Q: The target is a GIY-YIG domain-containing protein from Fusobacterium.

Target sequence: MDYYVYIIRCKDNSLYTGITTDVERRYKEHKQGTGAKYTKSKGVLKIEIIFKCNGRGEASKIEYYIKKMTKDQKERELNEIKGFKTLILRDLGIIVE

Starting antibody Fv, numbered sequentially along each chain: VH: QVQLQESGPGLVKPSETLSLTCTVSGFSLSYYFIHWVRQAPGKGLEWLGVIDVGGGAEYNTPFTSRLTISVDTSKNQFSLKLSSVTAADTAVYYCARESSSDFDHWGQGTLVTVSS VL: EIVLTQSPDFQSVTPKEKVTITCRASQSVIALLHWYQQKPDQSPKLLIKHVSQLQSGIPSRFSGSGSGTDFTLTINSLEAEDAATYYCQQFDSDLLTFGQGTKLEIK

A model of the two together, with the target as the first chain:
Amino acid sequence: MDYYVYIIRCKDNSLYTGITTDVERRYKEHKQGTGAKYTKSKGVLKIEIIFKCNGRGEASKIEYYIKKMTKDQKERELNEIKGFKTLILRDLGIIVE
Amino acid sequence: QVQLQESGPGLVKPSETLSLTCTVSGFSLSYYFIHWVRQAPGKGLEWLGVIDVGGGAEYNTPFTSRLTISVDTSKNQFSLKLSSVTAADTAVYYCARESSSDFDHWGQGTLVTVSS
Amino acid sequence: EIVLTQSPDFQSVTPKEKVTITCRASQSVIALLHWYQQKPDQSPKLLIKHVSQLQSGIPSRFSGSGSGTDFTLTINSLEAEDAATYYCQQFDSDLLTFGQGTKLEIK
């Protein structure tokens, strides 16, 4: 089953990472202030990236990996998405789309 | 307060369908995945499956043909249906909230006995 | 499927002693390994998440460690209330699995 790991840019320039099976529905919830306490508090600016992967387990690994990254590390990887996907493959053994 | 509460019949006849509900409160269904886990008397924990609030569900391999997990967001309820039950399905059934692959809150569990 | 094998299955322990429970995975587990305590007639309770992170409200005598295929739960100075069954759990694969459990009883 397809799962998606996404990163949202908030209005205060912070980043929020989440998992869903339906990106359109989930992002709409975040924009309306019903998605998460963090994104309700900070406001949603845009989606920076969506990673497609297989199953809940792969999504959990990617989310944990991203949440361990510092903001500076996340910003560097968001500037070079092919590199970000390569890093995920190297460190987690997961191919994302 | 985060709460999960399982409910359903305590006794189910063999070959029938086991139906349970998990009523949740104190958190947004949009933030979390809900899992079902069971435990046969005197045995270990067995994962059954997971559901996203949008209705996407995944099942443990032995249960893919018999198990349906669903959600009714208007009632804050998750449901489990297990068809064609046998005595091997006798267990305490738990619903649990997933934080980040870990289960940080569990219901109290409900015993289901499969007996003629 | 990642099989988790705990050791020992059962241990009779004395209060104040250090207790070590191991969890061995059939395949490497990166970080999504967790430990639960279950007392008789109760739901499981999360103790340690992501190998070594102590859950809020859990006494500091509990700790977790390990990497790869070998993980350990340690109770540094056992108390009588720690008599329970302990489970490791992983979700590094698409199939979530638990270890078979380790039962601790007080001598």

A: All structures and binding outcomes here are computed predictions, not assay results.

Q: What does VH A57L do as a first step?

A: It is predicted to be harmful, so the starting design remains the current lead. VH Ala57, in CDR-H2, only grazes target Met1. With the larger leucine, the complex cannot be modelled reliably, which leaves the cause unclear.

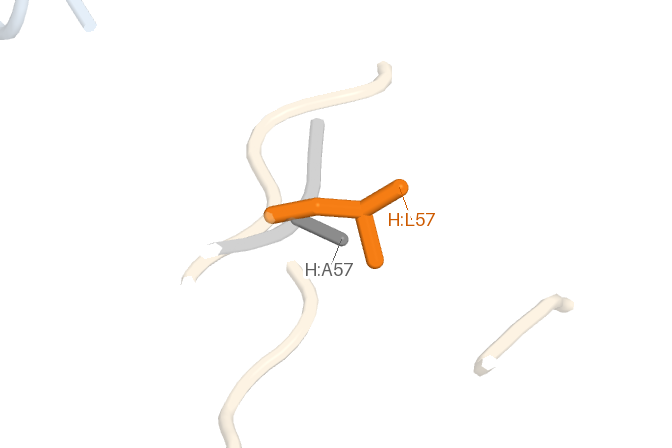
VH A57L, with no target residue near enough to draw; close-ups show the old side chain in gray, the new in orange and target residues in blue. Here and below, any dashes link polar atoms that lie close in one sampled model; the text goes by what most predictions agree on, which may be fewer bonds.

Q: What about VH F33E?

A: The variant is inferior by the score and is dropped. VH Phe33, in CDR-H1, rests against target Tyr3, Ile19 and Arg56. Trading its ring for a charged side chain may sacrifice that packing, but there is no trustworthy structure to show where the glutamate goes.

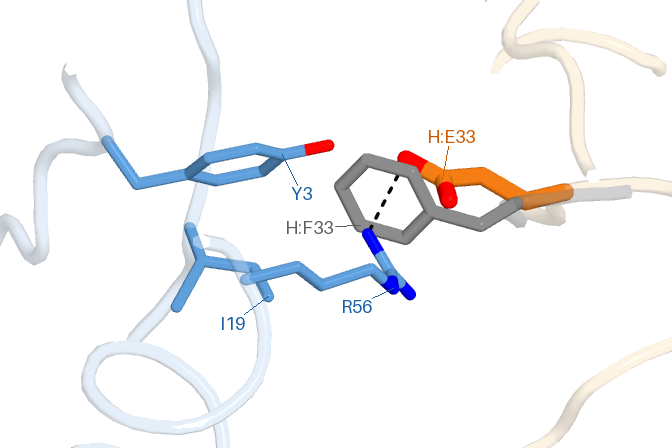
VH F33E beside target Tyr3, Ile19 and Arg56.

Q: How does VH Y31F fare?

A: It is predicted to boost binding greatly and gives the new lead. VH Tyr31, in CDR-H1, lies against target Thr34, Gly35 and Ala36. Phenylalanine keeps the latter two, adds target Arg26, Glu29 and His30, and hydrogen-bonds to Arg26 through its backbone. Without the hydroxyl, the ring may settle more easily into this patch.

Elsewhere, VH Ser100 and Ser101 gain hydrogen bonds to target Lys67 and Ser60, respectively, and VL Ile30 meets target Lys61. Target Arg56 loses a hydrogen bond from VH Glu58, its salt bridge with VH Glu98 and packing by VL Phe91, so the effect may not be purely local.

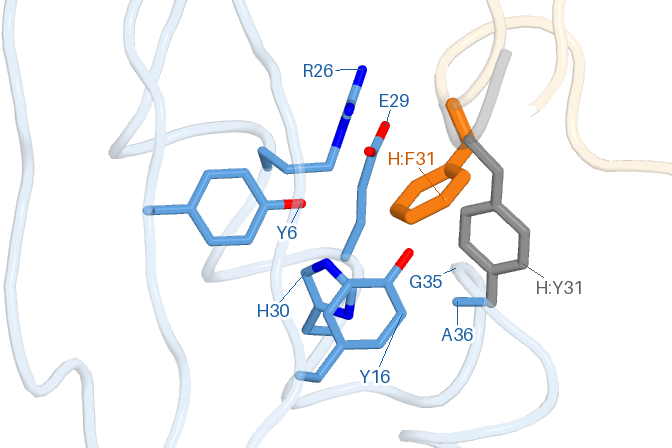
VH Y31F, with the old binder laid onto the new pose, near target Arg26, Glu29, His30, Gly35 and Ala36.

Q: And VL L96Y?

A: This edit is computed to be strongly unfavorable, and leucine stays. VL Leu96, in CDR-L3, leans on target Arg56. A bulkier, more polar tyrosine might not fit there, though its complex is too uncertain to tell.

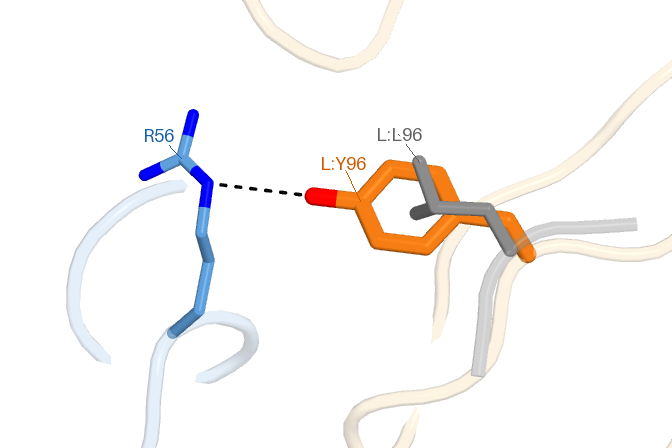
VL L96Y next to target Arg56.

Q: What happens with VH F31D?

A: It is predicted to diminish binding sharply and is rejected. Aspartate forms a salt bridge with target Arg26 but gives up the ring's broad packing. The contacts gained by VH Ser100, VH Ser101 and VL Ile30 vanish, while several from the starting design return. In this setting, a charge pair apparently cannot hold the arrangement that phenylalanine supports.

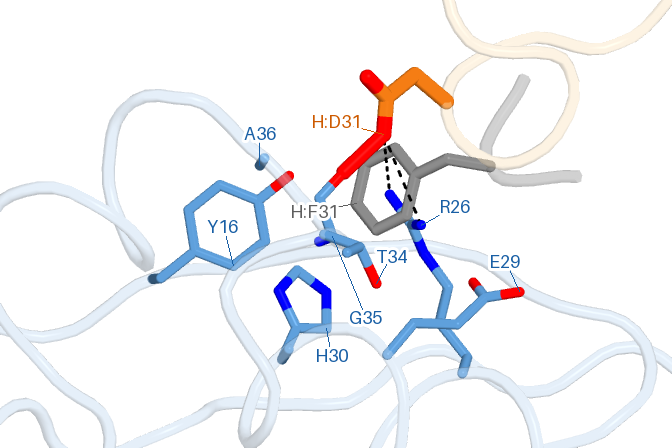
VH F31D among target Arg26, Glu29, His30, Gly35 and Ala36.

Q: What comes of VL F91A?

A: It is predicted to be beneficial and is carried forward. VL Phe91, in CDR-L3, now only brushes target Arg56, Gly57 and Ser60, and alanine retains just a faint touch on Gly57. VH Ser101 loses its bond to target Ser60, and VL Leu96 its packing on target Arg56. These losses do not explain the gain; perhaps removing an underused ring eases crowding.

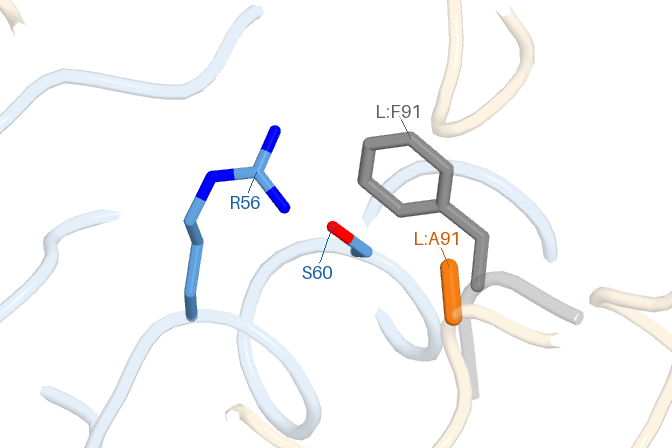
VL F91A near target Arg56 and Ser60.

Q: How does VH F31L compare with the current lead?

A: The edit is predicted to be neutral, so phenylalanine remains. Its ring covers target Arg26, His30, Gly35 and Ala36. Leucine covers Arg26, Glu29 and Gly35 and bonds to Arg26 through its backbone, suggesting that an aliphatic side chain can serve here too.

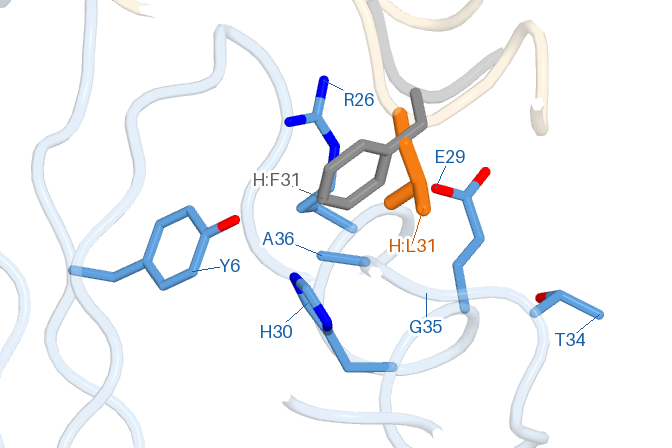
VH F31L with target Arg26, Glu29, His30, Gly35 and Ala36.

Q: What does VH D52W do?

A: It is predicted to be highly deleterious and is discarded. VH Asp52, in CDR-H2, has a hydrogen bond to target Thr21 and a salt bridge with target Arg25. No dependable pose emerges for tryptophan, but a large, uncharged ring probably suits this polar site poorly.

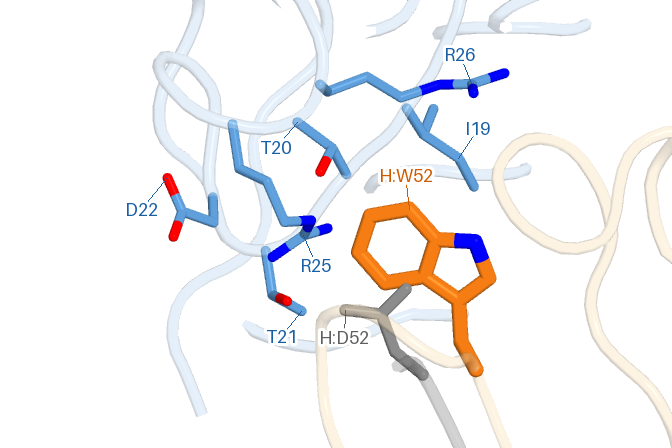
VH D52W beside target Thr20, Thr21, Arg25 and Arg26.

Q: And VH S100T?

A: It is predicted to be harmless, without displacing the current lead. VH Ser100, in CDR-H3, skims target Glu63 and Lys67. Threonine, with its extra methyl group, packs against target Glu63 and Tyr64 and hydrogen-bonds to Lys67. The closer contact brings no clear computed advantage.

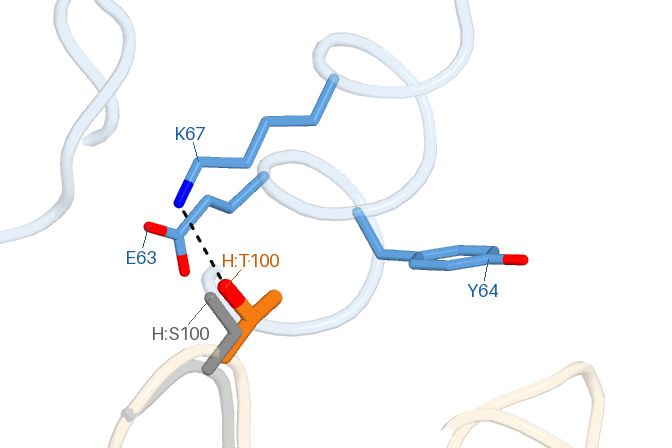
VH S100T near target Glu63, Tyr64 and Lys67.

Q: What is the effect of VL L32S?

A: The variant is far inferior by the score, so leucine is retained. VL Leu32, in CDR-L1, nestles against Ser60, Lys61 and Tyr64 on a target helix, whereas serine scarcely reaches Ser60. Hydrogen bonds appear from VH Ser100 to target Glu63 and from VL Gln53 to target Tyr64, but seemingly cannot replace the nonpolar packing.

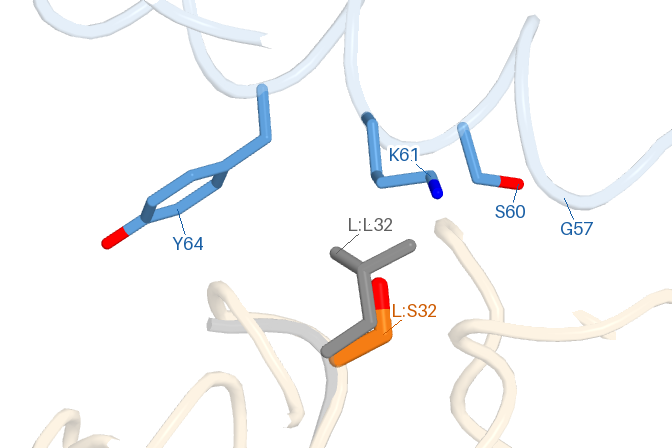
VL L32S facing target Gly57, Ser60, Lys61 and Tyr64.

Q: What does VH F31D do with VL Ala91 in place?

A: Here it is predicted to be neutral, and the current lead stands. Aspartate again trades the ring's packing for a salt bridge with target Arg26, this time keeping contact with target Ala36. VH Asp52 also gains a bond to the backbone of target Thr21. The two backgrounds differ only at VL position 91, so the cost of losing the ring appears to depend on the other chain.

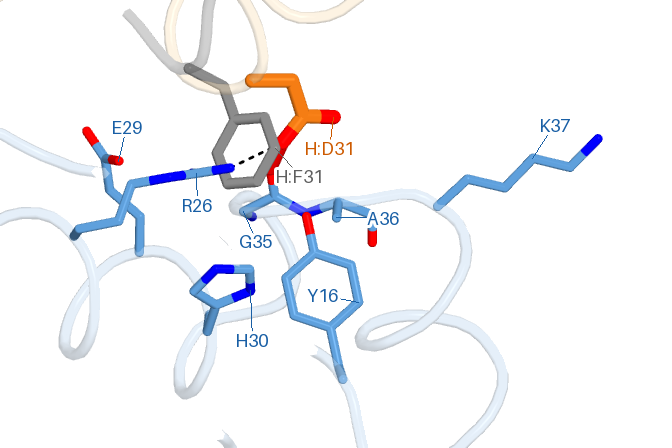
VH F31D in the VL Ala91 background, near target Arg26, His30, Gly35, Ala36 and Lys37.

Q: How about VH D52E?

A: It is computed to be favorable and joins the current lead. Glutamate preserves aspartate's links to target Thr21 and Arg25. It adds a salt bridge with target Arg26, packing and a hydrogen bond with target Thr20, and a bond to the Thr21 backbone. The extra methylene plausibly carries the same charge within reach of more partners. Nearby, VH Val50 meets target Arg56 and the VH Val53 backbone bonds to target Arg25, while VH Ser30 loses its backbone bond to target Arg26.

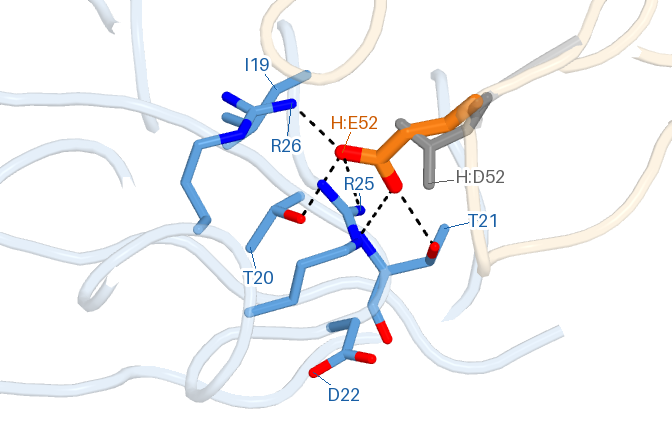
VH D52E among target Thr20, Thr21, Arg25 and Arg26.

Q: What follows from VL A91D?

A: This step is predicted to be very harmful, and alanine stays. Where VL Ala91 just grazes target Gly57, aspartate forms a salt bridge with target Arg56. However, VH Val50 loses its packing on that arginine, VH Ser100 its bond to target Lys67, and VL Asp94 its packing on target Gly55. Since alanine also outranks phenylalanine, the position seems to prefer something small and uncharged.

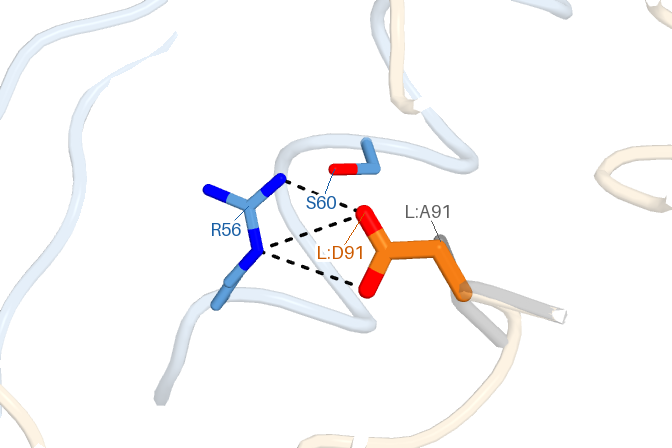
VL A91D beside target Arg56 and Ser60.

Q: And its neighbor, VL D92A?

A: The variant is about level by the score and is not adopted. VL Asp92 packs against target Lys61 and forms a salt bridge with it, while alanine makes only glancing contact with target Gly57 and Lys61. The charge pair may do little more than repay the cost of shedding water.

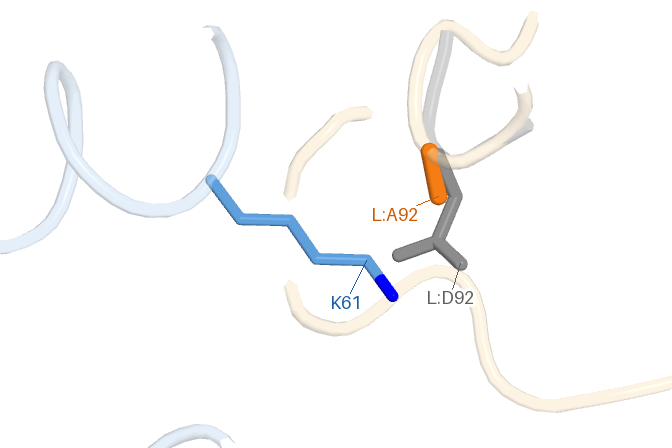
VL D92A next to target Lys61.

Q: How does VH S101H turn out?

A: It is predicted to diminish binding, so serine is kept. VH Ser101, in CDR-H3, hardly contacts target Ser60; histidine packs against it and hydrogen-bonds to both Ser60 and target Glu63. Meanwhile, VH Ser28, Ser30 and Phe31 lose bonds to target Thr34, Glu29 and Arg26, respectively, although VH Ser30 finds new ones to Arg26 and Thr34. The larger side chain may gain its contacts at the expense of the CDR-H1 fit.

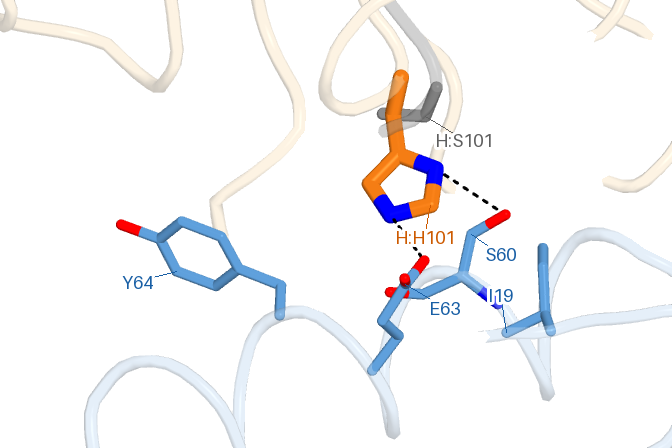
VH S101H with target Ile19, Ser60, Glu63 and Tyr64.

Q: What about VH F33D?

A: It is predicted to be neutral, leaving the current lead unchanged. Packing on target Tyr3, Ile19 and Arg56 gives way to a salt bridge with Arg56, which may compensate. CDR-H1 also rearranges its hydrogen bonds, and VH Phe31 reaches target Lys37. Glutamate is unfavorable here in the starting design, but side-chain length and background both differ, so neither can be singled out.

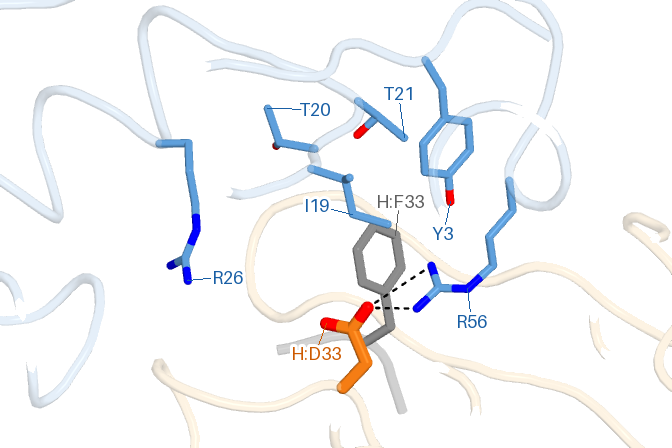
VH F33D near target Tyr3, Ile19 and Arg56.

Q: Which design is best overall?

A: The one combining VH Y31F, VH D52E and VL F91A, which is far superior to the start by the score and has a confidently modelled interface.

Its sequence: VH: QVQLQESGPGLVKPSETLSLTCTVSGFSLSFYFIHWVRQAPGKGLEWLGVIEVGGGAEYNTPFTSRLTISVDTSKNQFSLKLSSVTAADTAVYYCARESSSDFDHWGQGTLVTVSS VL: EIVLTQSPDFQSVTPKEKVTITCRASQSVIALLHWYQQKPDQSPKLLIKHVSQLQSGIPSRFSGSGSGTDFTLTINSLEAEDAATYYCQQADSDLLTFGQGTKLEIK

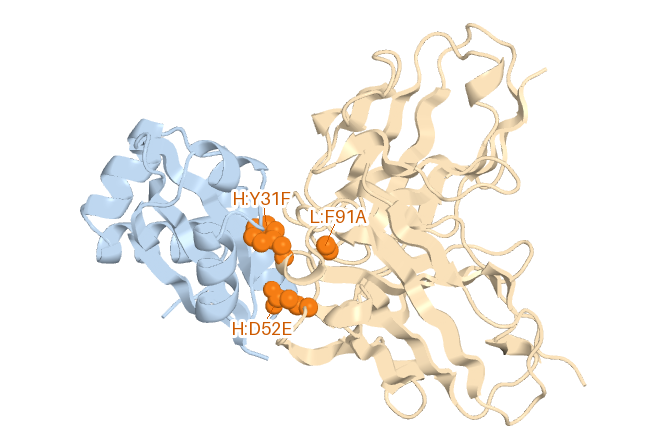
The whole final complex, with the target pale blue, the binder pale orange and side chains that differ from the start as orange spheres.

Q: What does this target want from a binder?

A: The predictions favor an acid at VH 52, preferably glutamate, to reach target Thr20, Thr21, Arg25 and Arg26. They also favor leucine's nonpolar bulk at VL 32 against target Ser60, Lys61 and Tyr64, and a small, uncharged residue at VL 91. At VH 31, phenylalanine or leucine suits the patch around target Arg26 and Gly35, while aspartate is tolerated only alongside VL Ala91. Target Arg56 is held by VH Phe33, Val50, Glu58 and Glu98, with aspartate an alternative at VH 33 in the final design. VH 100 accepts threonine, and VL 92 alanine.

The predictions disfavor tyrosine at VH 31 or VL 96, tryptophan at VH 52, leucine at VH 57, histidine at VH 101, serine at VL 32, aspartate at VL 91 and, at least in the starting design, glutamate at VH 33. An added salt bridge or hydrogen bond is no guarantee of better predicted binding, especially when contacts elsewhere give way.